Engineer: The target is HNS binding protein: MAKTLKLNVSFPMSVVVNTETCKGLEVARAAAREAIKQGTTNGNKRDFMLNVFASDKTTEEVLEIIIRSGVRQLVREELTREMTNDETRATVGDIKVSFEDSSVLARSCDCNACFECKIARGGSDE

The starting minibinder is: MSERERARAIEEALGMSLEEAAALSEEEFIRRQAAVLRPPKSAGELWDMISNFAFLYREVERLRQ

Predicted starting complex, target first:
């Protein structure tokens, strides 16, 4: 009889975005606004990322959306590809990505004292 | 990918050299970007697009010196 094993995986990440990338993003955002203004994307005005670029969100808010989308897609695609073969099928569910408040002291950490790190290392104290 | 290869890919997408792009006014530069902008279809394309804009911004500023 086939066995189905269900699991949850979590891990912390740190992403540093340099000033040049932030400025490049703002240029892309200006271009998106201009494209909408000119109507060159009229048939595609419901595109999610185009509207995020053109929005009044801060650079940081836009980066969070971009990084969340990229991490979710990359992890799903790579895990599905690497874990699926003739004998095994892997299905990756909804990937949850959360951002800590900006640079405040709320942090992800790699320690043996906090509850989240204990969960990340294999769950309970057993 | 080398910076040379990245520069050529960006020039191909823009339809102009980076030196030509650096000679444009800011408004003309934005209009050119708007004319060739394509929404990304994947996370990989999204990251490539962001990286290319960062590279382009850096190179245009350098050439404007």

Analyst: All structures and effects on binding here are predicted, and none is measured.

Engineer: What does A34→P do? The binder's A34, in helix 3, rests against target A31, E34 and A35.

Analyst: It is predicted to be harmless, and the starting design remains our reference. Proline keeps no stable contact and the binder shifts: its I30 and L37 gain target V27, L37 trades target A32 for A28, and its P39 leaves target D47. The gains may offset the losses.

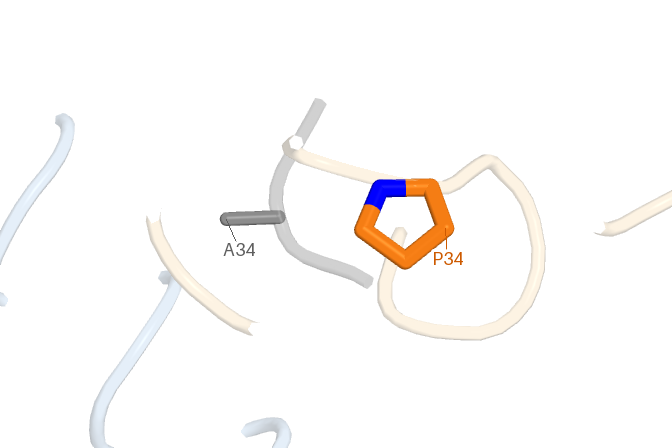
A34→P with the old binder overlaid on the new pose, old side chain gray and new orange; target residues, blue in close-ups, are too distant to appear. These views use one predicted model apiece and draw its polar contacts as dashes; the description keeps to bonds found in a majority of the models.

Engineer: And S42→T, where the binder's loop serine just grazes target Q73?

Analyst: Predicted binding is about the same, so serine stays. Threonine grazes Q73 too, and its extra methyl seems to add little.

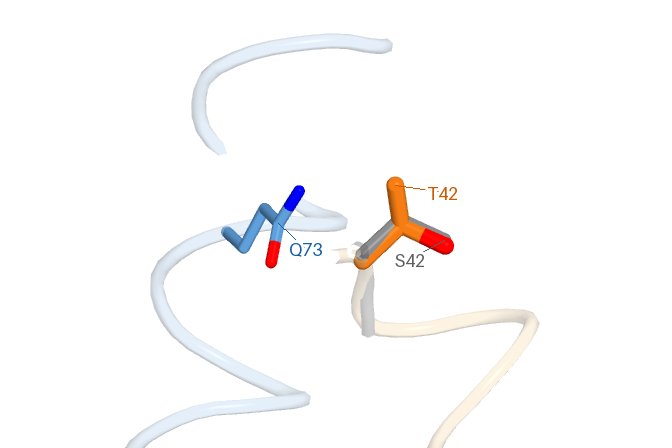
S42→T beside target Q73.

Engineer: In helix 4, binder F53 lies against target G24, V27 and A28. What about F53→A?

Analyst: This variant is predicted to bind much more tightly and becomes the reference. Alanine touches only target G24. Glycine and alanine offer a shallow helix surface, so removing the ring may let the binder settle more comfortably.

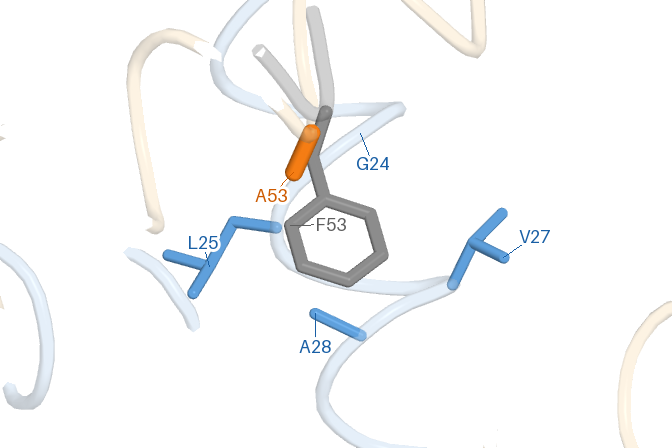
F53→A with target G24, L25, V27 and A28.

Engineer: Binder L46, also in helix 4, contacts target M49, F53 and I66. How does L46→S fare?

Analyst: It is predicted to be very helpful, so the reference now carries F53→A/L46→S. Serine keeps target F53 and I66. Binder L37, W47 and M49 gain target A31, L63 and A28 respectively, while binder A43 loses its backbone hydrogen bond to target Q73 and binder I50 leaves target I66. A smaller residue probably lets its neighbours fit better.

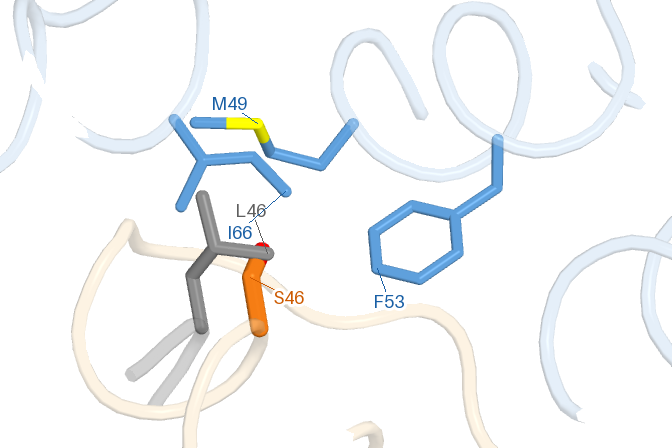
L46→S with target M49, F53 and I66.

Engineer: What happens with P40→M? That binder loop proline touches target M49.

Analyst: The variant is predicted to bind more weakly. Methionine reaches target F53 as well as M49, but binder P39 loses target D47 and L50, and the binder's own M49 loses target F53. Proline's rigidity may be what positions this loop.

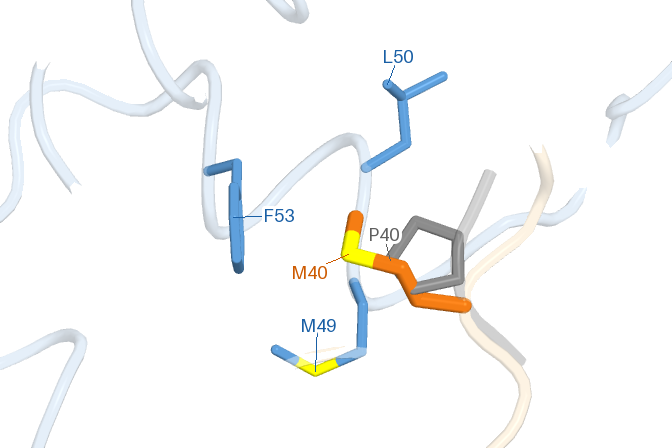
P40→M near target M49, L50 and F53.

Engineer: Back at binder A34, against target A31, E34 and A35, what does A34→K do?

Analyst: It is predicted to be very harmful, and the binder can no longer be placed reliably. Lysine could in principle pair with target E34, but a long charged chain probably cannot fit where alanine and compact proline are tolerated.

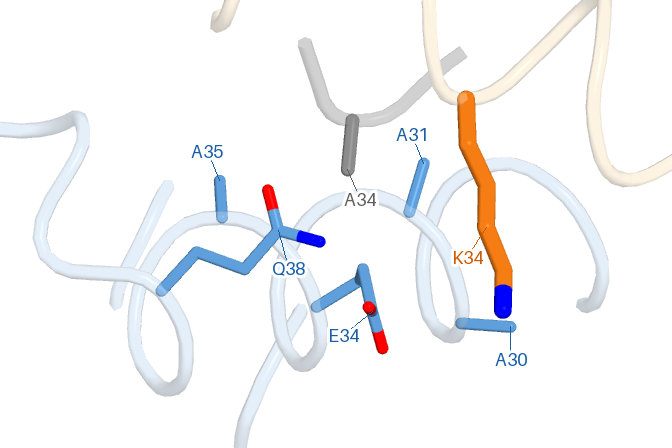
A34→K with target A30, A31, E34, A35 and Q38.

Engineer: Binder A43, in helix 4, touches target S69. How about A43→Y?

Analyst: Weaker binding is predicted. Tyrosine reaches target I66, G70 and L74, but binder S46 loses target I66 and binder W47 loses target I67. The ring seems to make its contacts at its neighbours' expense.

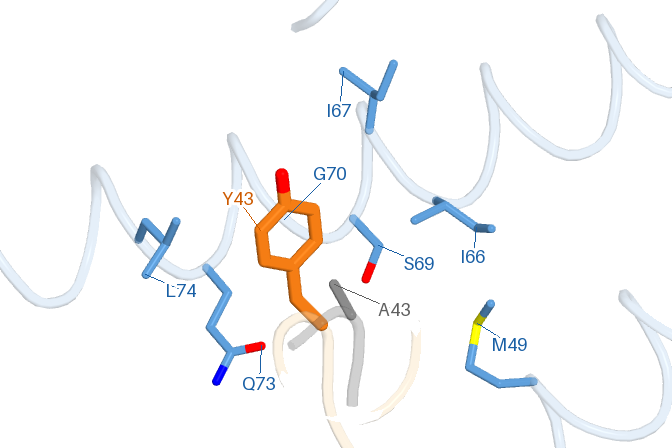
A43→Y among target residues including I66, S69, G70 and L74.

Engineer: Binder A53 now touches target G24, V27 and A28. What does the reversal A53→F give?

Analyst: It is predicted to be harmful, so alanine stays. Phenylalanine meets the same residues, and binder A34 gains a backbone hydrogen bond to target T40. However, binder A34, M49 and Y57 lose target A31, A28 and V27 respectively, again suggesting that bulk here disturbs the surrounding fit.

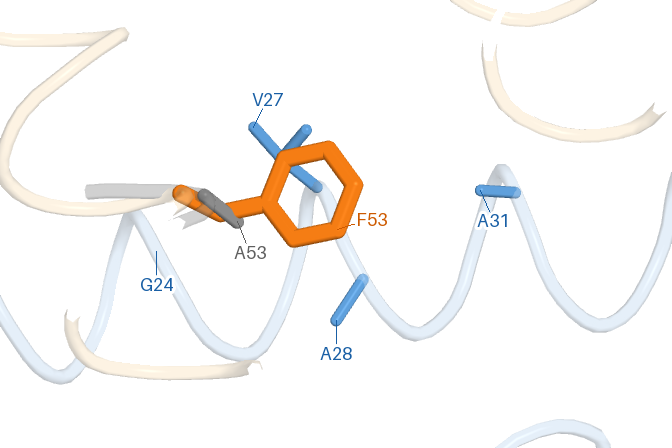
A53→F facing target G24, V27, A28 and A31.

Engineer: And M49→F? The binder's M49, in helix 4, sits against target A28 and F53.

Analyst: That variant is predicted to bind far more weakly. The ring keeps both partners, yet binder W47, I50 and A53 lose target L63, T21 and V27 respectively. Flexible methionine may adapt to a space that a rigid ring pushes open.

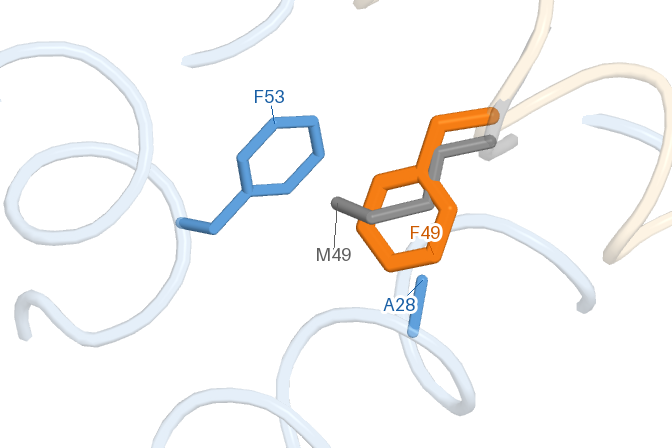
M49→F with target A28 and F53.

Engineer: Next door, binder I50 contacts target T21, L25 and F53. What follows from I50→D?

Analyst: The mutation is predicted to be very harmful, leaving no dependable binding arrangement. The likely cause is the cost of stripping water from a charged carboxylate to bury it in a mostly nonpolar patch.

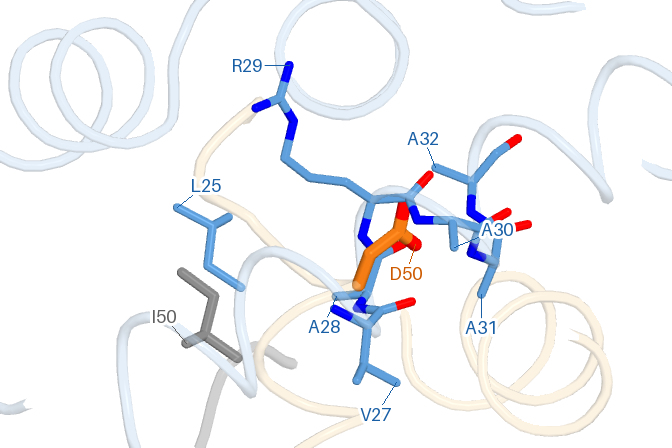
I50→D overlaid on the reference pose, with target residues including L25, V27 and A28.

Engineer: Binder K41, in the loop, has no lasting contact with the target. What about K41→Y?

Analyst: Predicted binding is much weaker. Tyrosine makes a backbone hydrogen bond to target D47, while binder W47 loses target I67. These small changes don't explain so large an effect.

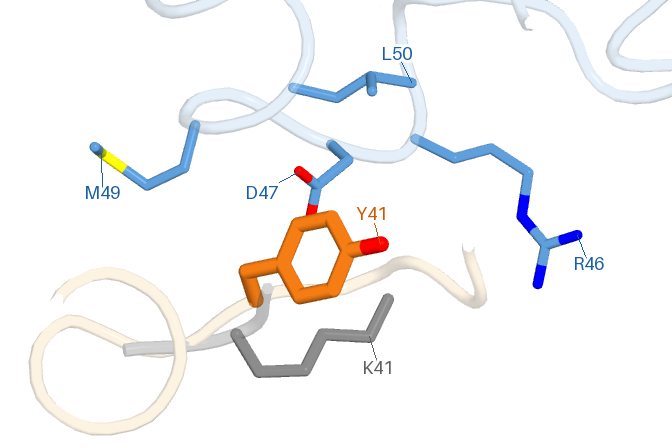
K41→Y near target R46, D47, M49 and L50.

Engineer: In helix 3, binder F29 only brushes target V27. How does F29→M compare?

Analyst: It is predicted to be harmless, though it isn't carried forward. Methionine has no consistent target contact, so this position probably contributes little to the interface.

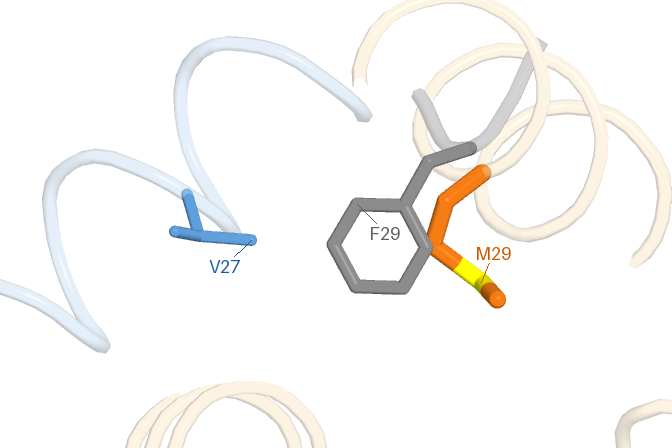
F29→M beside target V27.

Engineer: Returning to binder M49 and its partners, target A28 and F53, what does M49→Q do?

Analyst: This one is predicted to be harmful. Glutamine only skims target F53. It is about as long as methionine, but its polar amide is probably a poor match for these nonpolar partners.

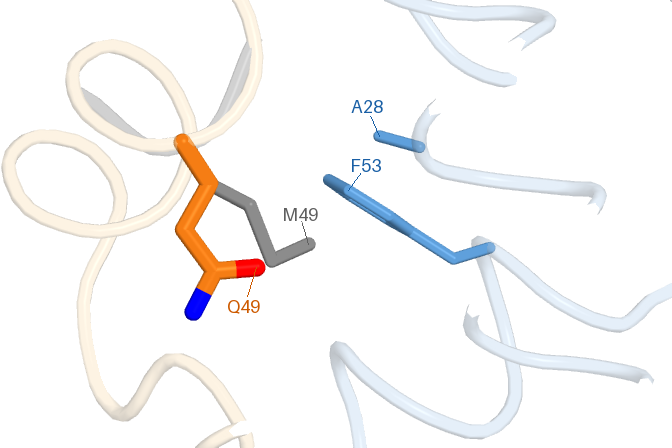
M49→Q with target A28 and F53.

Engineer: Binder Y57, farther along helix 4, leans on target K23 and V27. And Y57→R?

Analyst: Predicted binding hardly changes, and the reference keeps tyrosine. Arginine holds both contacts despite bringing a positive charge near target K23. Its long hydrocarbon stem may stand in for the ring.

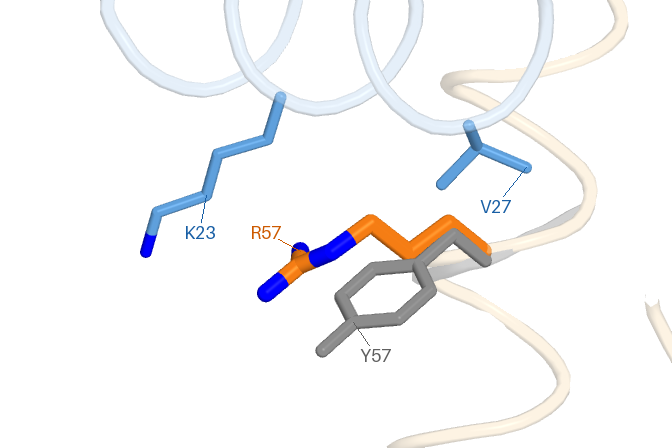
Y57→R against target K23 and V27.

Engineer: What about W47→D? That binder tryptophan, in helix 4, covers target L63, I66 and I67.

Analyst: It is predicted to be severely harmful, and no trustworthy placement of the binder emerges. Small, charged aspartate presumably cannot replace a broad ring on this hydrophobic surface.

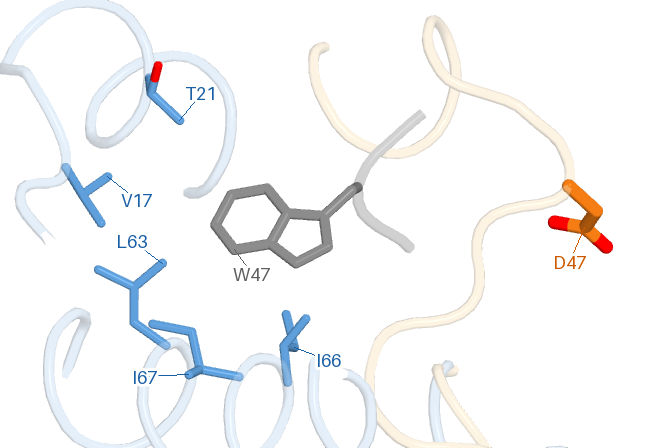
W47→D overlaid on the reference pose, with target V17, T21, L63, I66 and I67.

Engineer: Binder S46 sits against target F53 and I66. How does S46→R turn out?

Analyst: The variant is predicted to bind much more weakly. Arginine instead touches target M49 and hydrogen bonds to target S69, and binder L37 gains a backbone hydrogen bond to target N42. Meanwhile binder L37, A43 and W47 lose target A31, S69 and L63 respectively. As with leucine, size seems to be the problem.

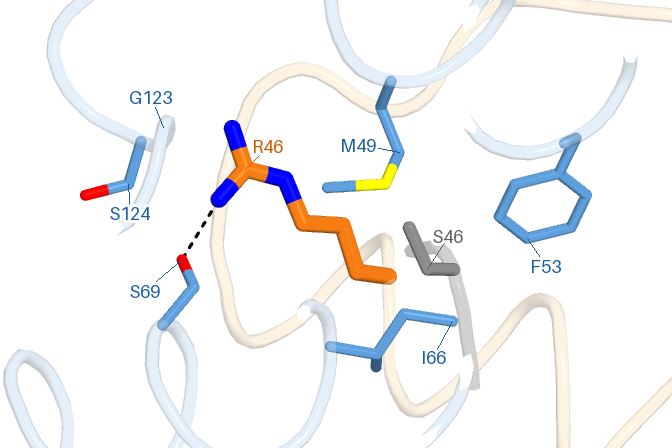
S46→R among target residues including M49, F53, I66 and S69.

Engineer: And A43→E, at the binder alanine that touches target S69?

Analyst: It is predicted to be harmful. Glutamate contacts target I66 and G70, as tyrosine does. Both may be too large here, and a charge beside isoleucine could add a cost.

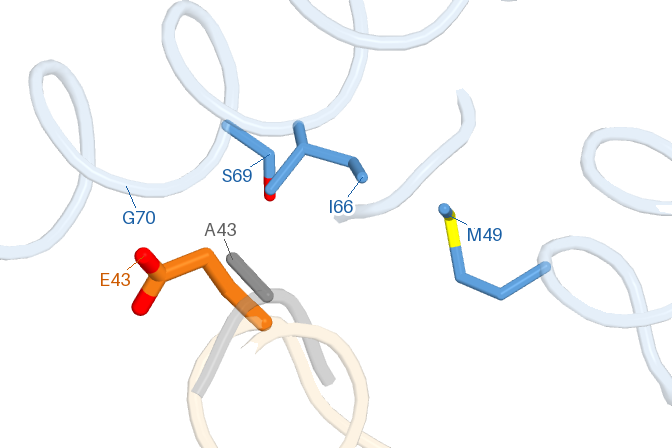
A43→E with target M49, I66, S69 and G70.

Engineer: Which design comes out best overall?

Analyst: F53→A/L46→S, which is predicted to bind far more tightly than the start, with a confidently modelled interface: MSERERARAIEEALGMSLEEAAALSEEEFIRRQAAVLRPPKSAGESWDMISNAAFLYREVERLRQ

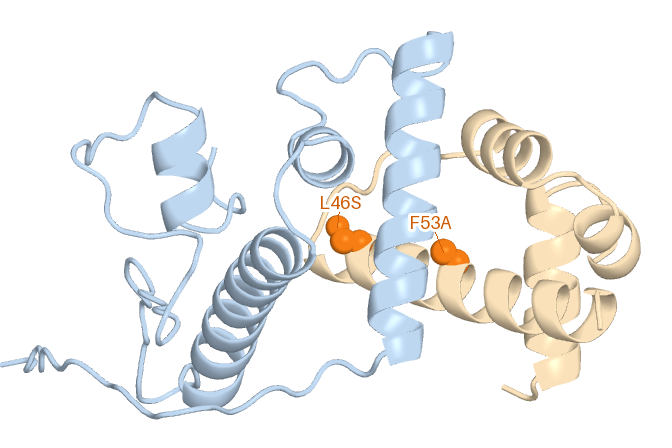
The whole complex, target pale blue and binder pale orange, with the side chains of F53→A/L46→S as orange spheres.

Engineer: So what does this target want from a binder?

Analyst: The predictions favor a hydrophobic face on binder helix 4: broad W47 over target L63, I66 and I67, aliphatic I50 against target T21, L25 and F53, and flexible, nonpolar M49 against target A28 and F53. Around these they favor small side chains, namely binder A43, S46 and A53, plus a compact residue at 34 in helix 3 and proline at 40 in the loop.

The edges look more forgiving, since binder positions 29, 42 and 57 each tolerate the mutation tried. Binder R58 forms a modelled salt bridge with target E20, though no variant tests its value.

The predictions disfavor aspartate at binder 47 or 50, a ring or an amide at 49, lysine at 34, tyrosine at 41, and bulk at 43, 46 or 53. A larger side chain can gain contacts while its neighbours lose theirs, so judge each mutation by the fit of the whole interface.